# Tuning a minibinder against a bacterial dehydratase

The starting design was a 94-residue minibinder that laid its second helix across the target's β-sheet and paired its second strand with the sheet's edge. The target was 3-hydroxyacyl-[acyl-carrier-protein] dehydratase from Paenibacillus albiflavus. All structures and outcomes here are computed predictions, untested by experiment.

Target sequence: MGGSSLNNIDIRSVLRHRYPFLLIDRIVEHQYGEMVVAVKNVTNNEPWTTGHFPENPVYPGVFIFESMAQAGGILFYDFSQKDGSERPRFAWLAGAEKIKFLKPVVPGDILRIAANKDIMAGNVAKVSCTAYVDDQKVATARVLYVFE

Starting binder: GKVEIEINLKGIKNLKDFEKEIDKAIDENADKLPSPALRARARKEAIDFLNDIKRIAKRKGNPLAKITINKLVLDLDRDYDDDDLSIDDSFDLD

This is the structural model for those sequences.
């Protein structure tokens, strides 16, 4: 994929998630099987804002984690049409560890998520995810995936 | 940077034999793992991952239970620091 063409990819062609559970907006960097950087814009017009919390919206920690998990799932998506490379049809979230929420995330923030493969065997991978706002870490997790 | 180790696991059928191959691979890659701490981390990461796979594979009737492992690839960040948790982590998740 050419340099700027990642920004033009429809995320719905990459992830199976849909509204209101699609929590990644675009991909900014991708190296198949090695790393991905993805973005989630956090806005005032999202369904969670009415309940978490009505007077003071804060992006829920579990949604920060889900955004990281969706980003990590992109790591094994093959953007190369010519190679015919096998790509996972479905990724099961098999576990997570070392989940930390370090700073609050609020409407107006841009969540940048970097995901890196730590270890892989067959169709099983463990991926380290770090989320940033303004270049400061706001959350981390290690996610265990099984790909079909 | 990042340290990559490849471990051949073809034909190995039990966890103790996997652990033996992990130890062998770490010894064979000693030039990439110059410190005892890094070697211990590599061993721990690989063993923990195999235990995760064992747990997944034991779930009867689960389509994920048929996991075949011929090769394990471990990527370590040689500059990684497990104690990077900030003192400023005082806010509540909720």
């Amino acid at each position: 994929m050419g340099g700027s063409s990642l920004n033009n990819i429809d995320i719905r062609s990459v992830l199976r998630h849909r509204y209101p559970f699609l929590l990644i907006d675009r991909i900014v960097e991708h190296q198949y099987g090695e790393m991905v950087v993805a973005v989630k814009n956090v806005t005032n017009n999202e369904p969670w804002t009415t309940g978490h919390f009505p007077e003071n919206p804060v992006y829920p920690g579990v949604f920060i984690f889900e955004s990281m998990a969706q980003a990590g799932g992109i790591l094994f998506y093959d953007f190369s049409q010519k190679d015919g490379s096998e790509r996972p049809r479905f990724a099961w979230l098999a576990g997570a560890e070392k989940i930390k929420f370090l700073k609050p995330v609020v409407p107006g923030d841009i969540l940048r998520i970097a995901a890196n493969k730590d270890i892989m065997a067959g169709n099983v991978a463990k991926v380290s995810c770090t989320a940033y706002v303004d270049d400061q870490k706001v959350a981390t997790a290690r996610v265990l995936y099984v790909f079909e | 940077g990042k340290v990559e180790i490849e471990i051949n696991l073809k034909g190995i059928k039990n966890l103790k034999d996997f652990e033996k191959e992990i130890d062998k691979a770490i010894d064979e890659n000693a030039d990439k793992l110059p410190s005892p701490a890094l070697r211990a981390r590599a061993r721990k990461e690989a063993i923990d991952f195999l235990n995760d796979i064992k747990r997944i594979a034991k779930r009867k009737g689960n389509p994920l239970a048929k996991i075949t492992i011929n090769k394990l690839v471990l990527d370590l960040d040689r500059d990684y620091d497990d104690d990077d948790l900030s003192i400023d982590d005082s806010f509540d998740l909720d």

On binder helix 2, Phe49, Ile53 and Ile56 covered a largely hydrophobic patch, while Glu45 and Asp52 formed salt bridges with target Arg142 and Lys126. On binder strand 2, Val73 and Asp75 made backbone hydrogen bonds to target Met120 and Asp118.

Each variant was built on the best design so far, called the reference, and compared with it. Residues belong to the binder unless marked as the target's.

## The helices over the sheet

The prediction for p.Glu45Asp + p.Leu64Gln was affinity-neutral, so the reference stayed. The shorter Asp45 still reached target Arg142. On helix 3, Gln64 kept leucine's contact with target Val146 but lost the one with target Trp92, suggesting some tolerance at both positions.

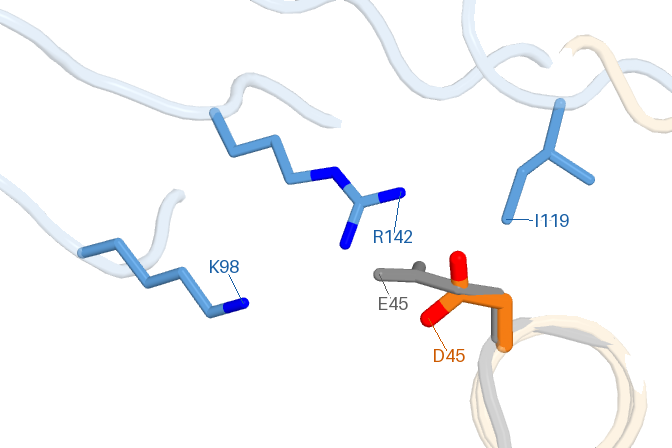
The p.Glu45Asp edit, with the old side chain gray, the new one orange, and target Lys98, Ile119 and Arg142 blue. These views use one predicted model apiece and draw its polar contacts as dashes; a bond that most other predictions lack is treated as absent in the text.

Once p.Phe49Asp + p.Lys71Asp was introduced, the predicted interaction weakened sharply. Phe49 had nestled among target Ile119, Met120, Ala121, Val124, Ala125, Lys126 and Leu144, whereas Lys71 only grazed the target. The variant could not be placed reliably. Burying a carboxylate in that greasy patch was the likely problem, although the edits were not separated.

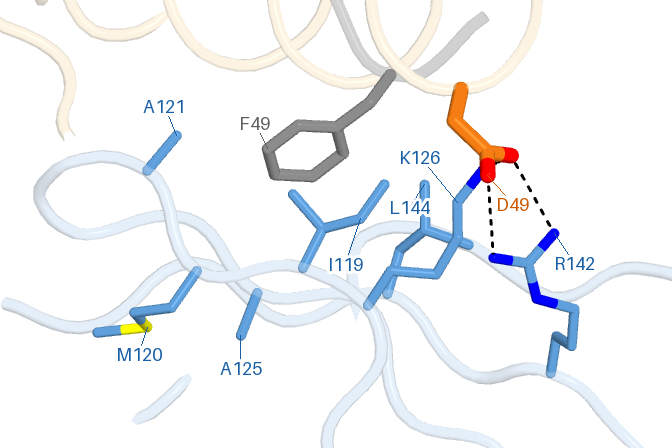
The site of p.Phe49Asp among target Ile119, Met120, Ala121, Lys126 and Leu144.

With p.Ile67Leu + p.Thr68Ala applied, computed binding went up, and this became the reference. On helix 3, Ile67 had rested against target Val124 and Thr68 had brushed target Gly122. Afterwards Leu67 only skimmed target Asn123, and Ala68 had no lasting contact. These contacts did not explain the gain.

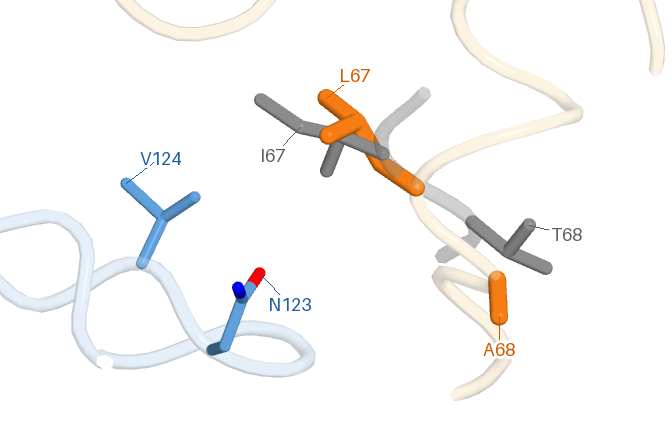
The edits p.Ile67Leu + p.Thr68Ala beside target Asn123 and Val124.

## The strand edge and the trailing loop

The p.Asp75Lys + p.Asp89Tyr variant was predicted to perform far worse than the reference. Asp75 had formed a salt bridge with target Lys117 while lying near the like-charged target Glu34, and Asp89, in the loop, had no stable partner. No dependable pose emerged, so the charge reversal, the added ring or both could have been responsible.

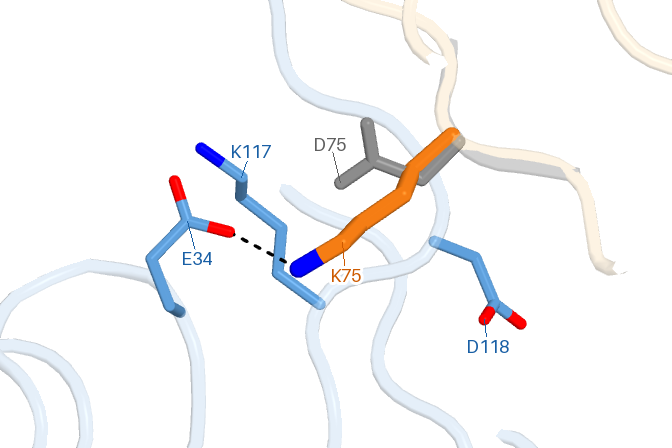
The site of p.Asp75Lys with target Glu34, Lys117 and Asp118.

In the modelled complex, p.Asp75Arg + p.Asp82Ser was an affinity-reducing change. Arg75 kept the backbone bond to target Asp118, but its salt bridge went to target Glu34 instead of target Lys117. Ser82 gave up a faint contact with target Lys98. Relieving a repulsion between two acids was apparently not enough to improve the design.

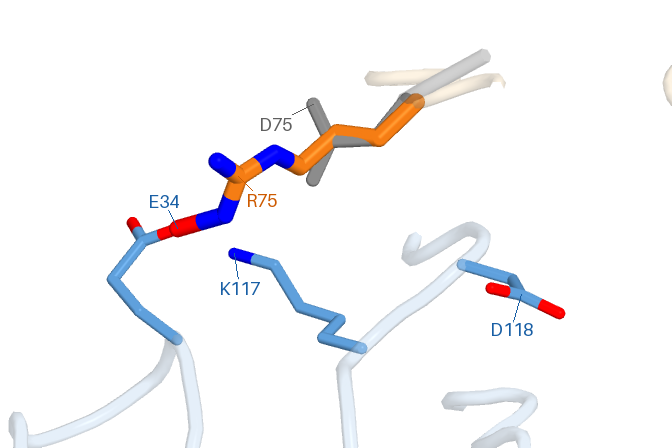
The p.Asp75Arg edit near target Glu34, Lys117 and Asp118.

The predicted effect of p.Asp75Lys + p.Leu85Glu on binding was essentially null, and neither edit was kept. Lys75 paired with target Glu34 and preserved the backbone bond, while Glu85 lost leucine's light touch on target Lys137. Lysine could therefore be accommodated at 75, plausibly because the target offered a partner for either charge.

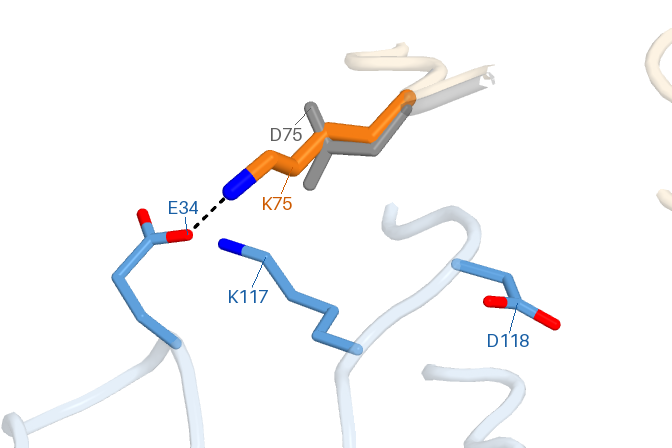
The p.Asp75Lys edit alongside target Glu34, Lys117 and Asp118.

For p.Asn8Ser + p.Arg59Lys + p.Asp89Tyr, the prediction was reduced affinity. Positions 8 and 59 had no persistent target contact before or after. Tyr89 now grazed target Ile99, and nearby Phe91 lost its packing against target Leu102. The tyrosine may have unsettled the loop, though the other edits could have acted through the binder's fold.

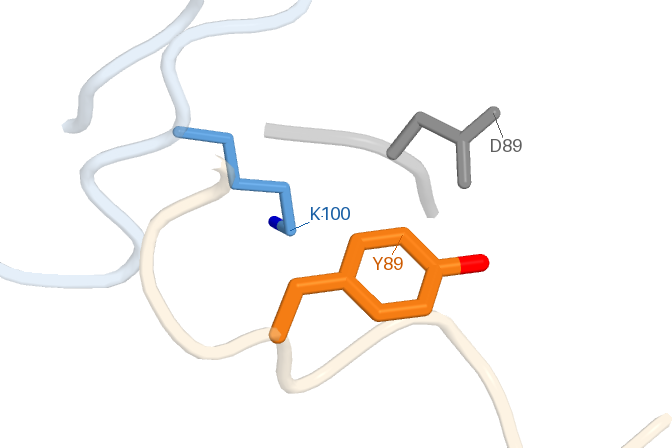
The p.Asp89Tyr edit near target Lys100, with the old binder overlaid on the new pose.

Once p.Lys60Arg + p.Asp75Lys + p.Asp89Tyr went in, the modelled interaction weakened. Position 60 traded packing against target Trp92 for a salt bridge with target Glu148, and Lys75 again paired with target Glu34. The binder also shifted, taking Ile69 off target Ala121 and Phe91 off target Leu102. Tyr89, again skimming target Ile99, was a recurring suspect but had not been isolated.

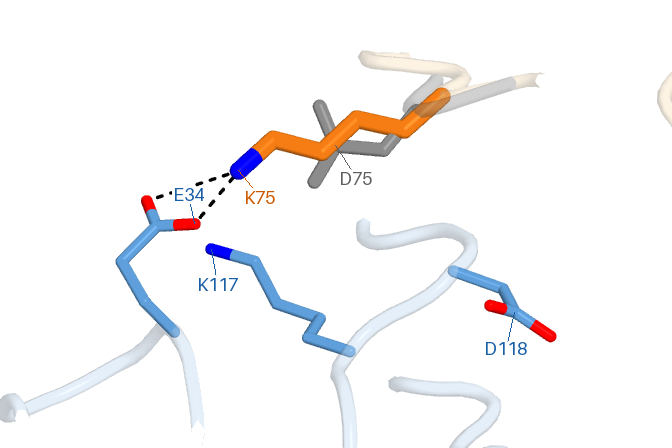
The p.Asp75Lys edit in this variant, with target Glu34, Lys117 and Asp118.

## The hydrophobic patch and its borders

When p.Asp52Tyr + p.Leu72Met was applied, predicted binding went down steeply. Met72 covered target Ile119 and Ala121 as leucine had. Tyr52 gained a hydrogen bond to the backbone of target Ala94 but forfeited the salt bridge with target Lys126. Ile56 also came off target Ala94 and Val146, and Phe49 off target Met120, suggesting that the bulky ring disturbed its neighbours' seating.

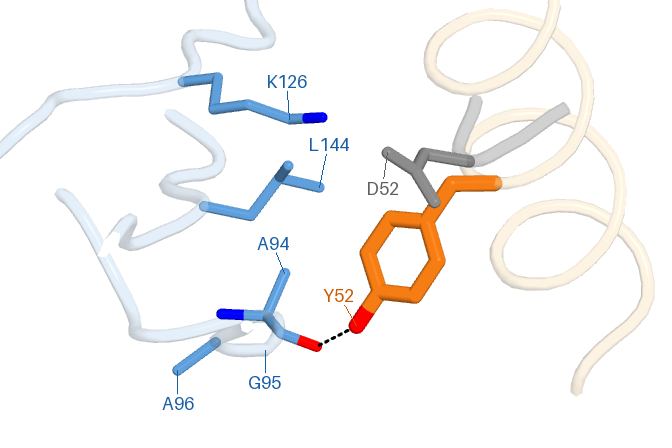
The p.Asp52Tyr edit with target Ala94, Gly95, Ala96, Lys126 and Leu144.

The p.Lys2Arg + p.Glu4Phe + p.Asp94Glu variant was computed to be on par with the reference and was not carried forward. Where Lys2 had made only glancing contact, Arg2 engaged the target's Asn116, Lys117 backbone and Asp118 carboxylate. Phe4 removed an acid from beside target Glu34, and position 94 stayed unengaged. The gains may have been offset, since Asp75 lost its bridge to target Lys117 and Phe91 left target Leu102.

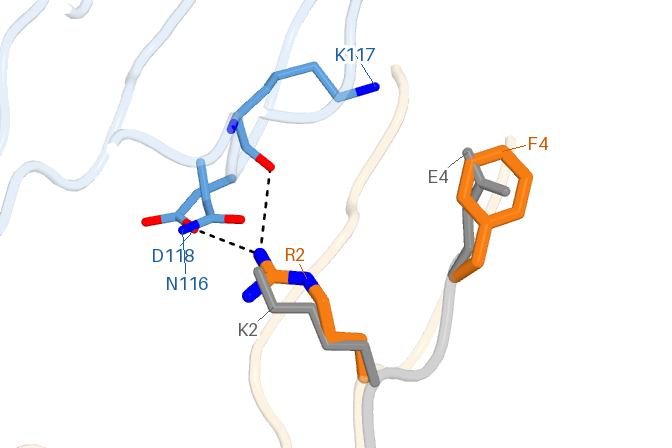
The edits p.Lys2Arg + p.Glu4Phe near target Asn116, Lys117 and Asp118.

As modelled, p.Leu72Arg + p.Asp82Tyr was a strongly affinity-reducing change. Leu72 had lain against target Ile119 and Ala121, while Asp82 scarcely reached target Lys98. The variant had no trustworthy docked position. Putting a charge on the nonpolar face of the pairing strand seemed the likelier cause.

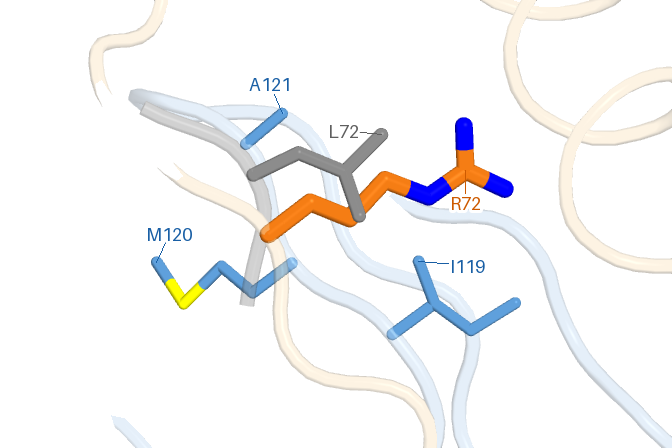
The site of p.Leu72Arg beside target Ile119, Met120 and Ala121.

The computed effect of p.Leu15Gln + p.Asp75Gln + p.Asp89Tyr on binding was highly unfavorable. Again, the binder's placement was uncertain. Glutamine at 75 could not form a salt bridge with either charged target neighbour, and Leu15, which had no regular target contact, may have supported the fold from helix 1. With Tyr89 also present, the blame could not be assigned.

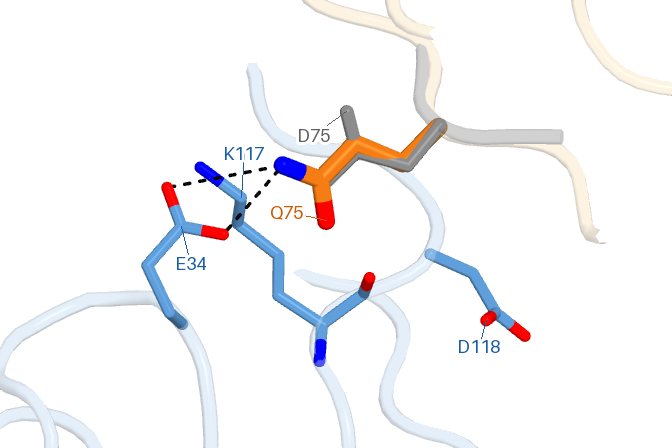
The site of p.Asp75Gln with target Glu34, Lys117 and Asp118.

The pair p.Leu67Ile + p.Ile69Leu was predicted to be affinity-neutral, leaving the reference unchanged. Ile67 recovered its packing against target Val124, while Leu69 loosened the contact with target Ala121. Moving the branch point of each side chain may simply have traded one small hydrophobic contact for another.

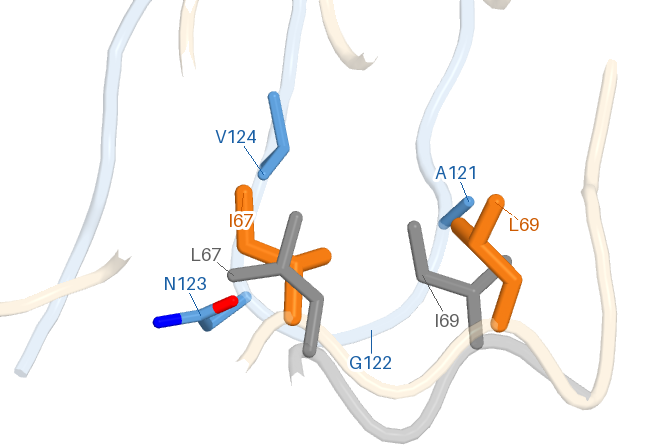
The edits p.Leu67Ile + p.Ile69Leu along target Ala121, Gly122, Asn123 and Val124.

After p.Glu45Asp + p.Ile56Asn + p.Phe91Leu was introduced, the predicted interaction weakened greatly. Asp45 kept the bridge to target Arg142 and also met target Ile119. The polar Asn56, however, lost target Val146 and hardly reached target Ala94 and Leu144, and Leu91 abandoned the ring's contacts along target Phe101 to Pro104. The pose shifted, bringing Arg41 near the like-charged target Arg142. Lost hydrophobic packing at 56, 91 or both was the probable cause.

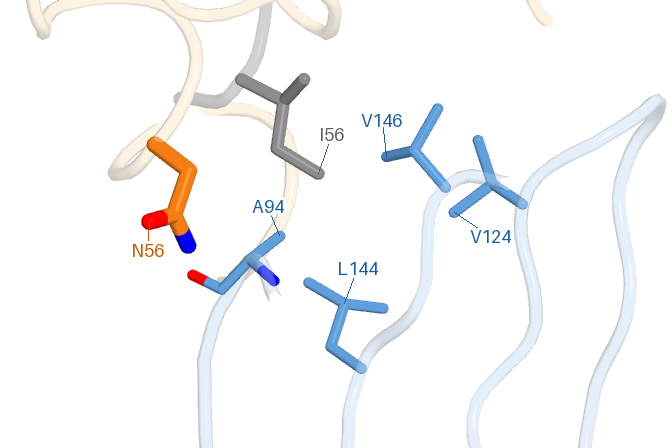
The p.Ile56Asn edit facing target Ala94, Val124, Leu144 and Val146.

With p.Phe49Leu + p.Ile69Leu + p.Asp75Asn applied, expected binding went down. Leu49 retained target Ile119, Met120 and Lys126 but fell short of the rest of the ring's footprint. Leu69 still met target Ala121, and Asn75 kept only the backbone bond. An underfilled patch and a missing salt bridge could both have contributed.

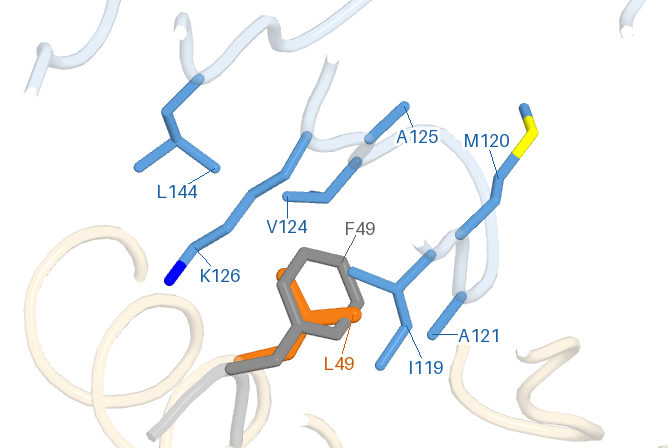
The p.Phe49Leu edit among target Ile119, Met120, Val124, Lys126 and Leu144.

The p.Ile26Leu + p.Phe49Met variant was predicted to perform about as well as the reference, which stayed. Position 26 remained outside the interface. Met49 reached target Ile119, Val124, Ala125 and Lys126, and Glu45 added packing against target Ile119. A long, flexible nonpolar chain could apparently stand in for the ring.

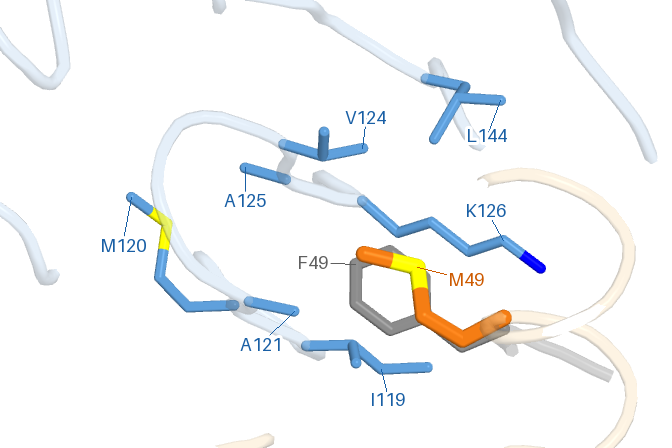
The p.Phe49Met edit among target Ile119, Val124, Ala125, Lys126 and Leu144.

## The target's turn and the rim of the sheet

For the modelled complex, p.Ile69Gly + p.Leu85Glu + p.Asp94Asn was an affinity-enhancing change, and it became the reference. Gly69 surrendered isoleucine's packing against target Ala121, and neither Glu85 nor Asn94 held a target contact. Yet new backbone hydrogen bonds joined Leu67 to target Asn123 and Ala68 to target Gly122. Glycine's conformational freedom may have let the chain settle against this turn, although that edit was not tested alone.

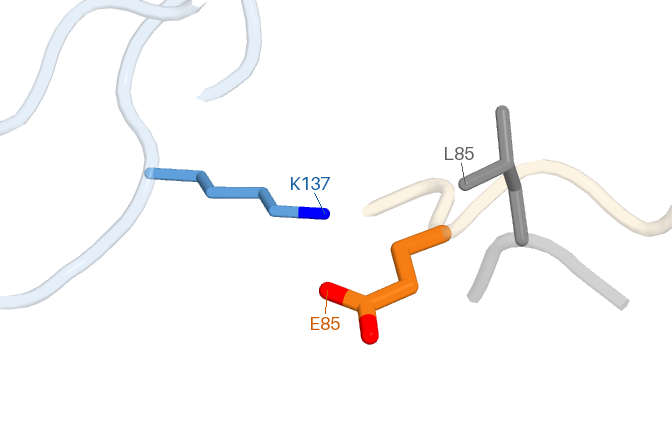
The p.Leu85Glu edit near target Lys137.

The predicted effect of p.Leu50Phe + p.Lys60Arg on binding was favorable, and both edits were kept. In this reference Lys60 already paired with target Glu148, and Arg60 retained that bridge while also lying against target Val146. Ala68 gained packing against target Ala121, and Asp75 against target Lys117. Position 50 had no sustained target contact either way, so any contribution from it was presumably internal to the binder.

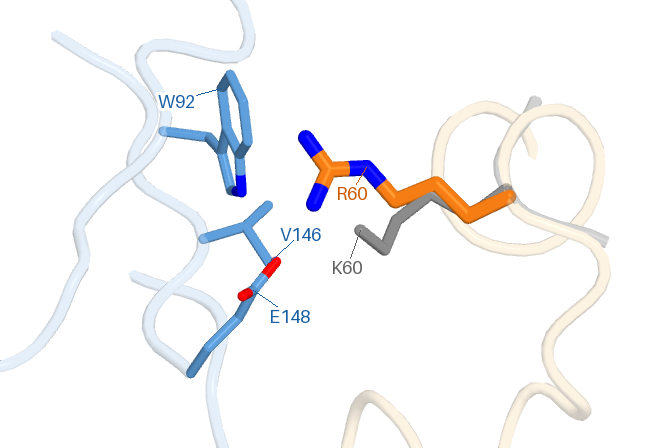
The p.Lys60Arg edit with target Trp92, Val146 and Glu148.

## The interface as a whole

The best design carried p.Leu50Phe + p.Lys60Arg + p.Ile67Leu + p.Thr68Ala + p.Ile69Gly + p.Leu85Glu + p.Asp94Asn and was predicted to be far better than the start.

Final binder: GKVEIEINLKGIKNLKDFEKEIDKAIDENADKLPSPALRARARKEAIDFFNDIKRIAKRRGNPLAKLAGNKLVLDLDRDYDDDDESIDDSFDLN

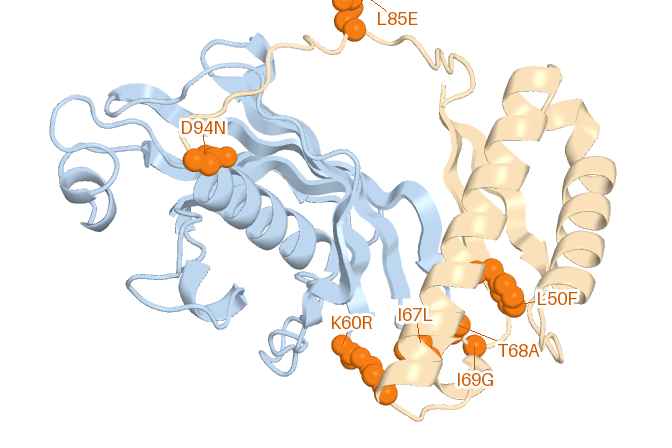
The final complex, with the target pale blue, the binder pale orange and side chains that differ from the start as orange spheres.

Because every variant combined edits, the lessons for single positions are inferences. At the centre, the predictions favored nonpolar side chains over the target's sheet: phenylalanine or methionine at 49, isoleucine at 53 and 56, and leucine at 72 and 74, though 53 and 74 were never varied. Phe91 covered a separate patch, formed in the final design by target Val58, Phe101 and Pro104.

Around that centre they favored complementary charges: either acid at 45 for target Arg142, aspartate at 52 for target Lys126, and a basic residue at 60 for target Glu148. They also favored backbone pairing, through 73 and 75 along the sheet's edge and through 67 and 68 at the turn, with glycine at 69. No variant replacing Asp75 improved on the reference, although lysine was tolerated once.

The predictions disfavored variants with a charge at 49 or 72, a polar residue at 56 together with loss of the ring at 91, or tyrosine at 52 or 89. New salt bridges or hydrogen bonds did not pay off when the binder lost hydrophobic packing elsewhere.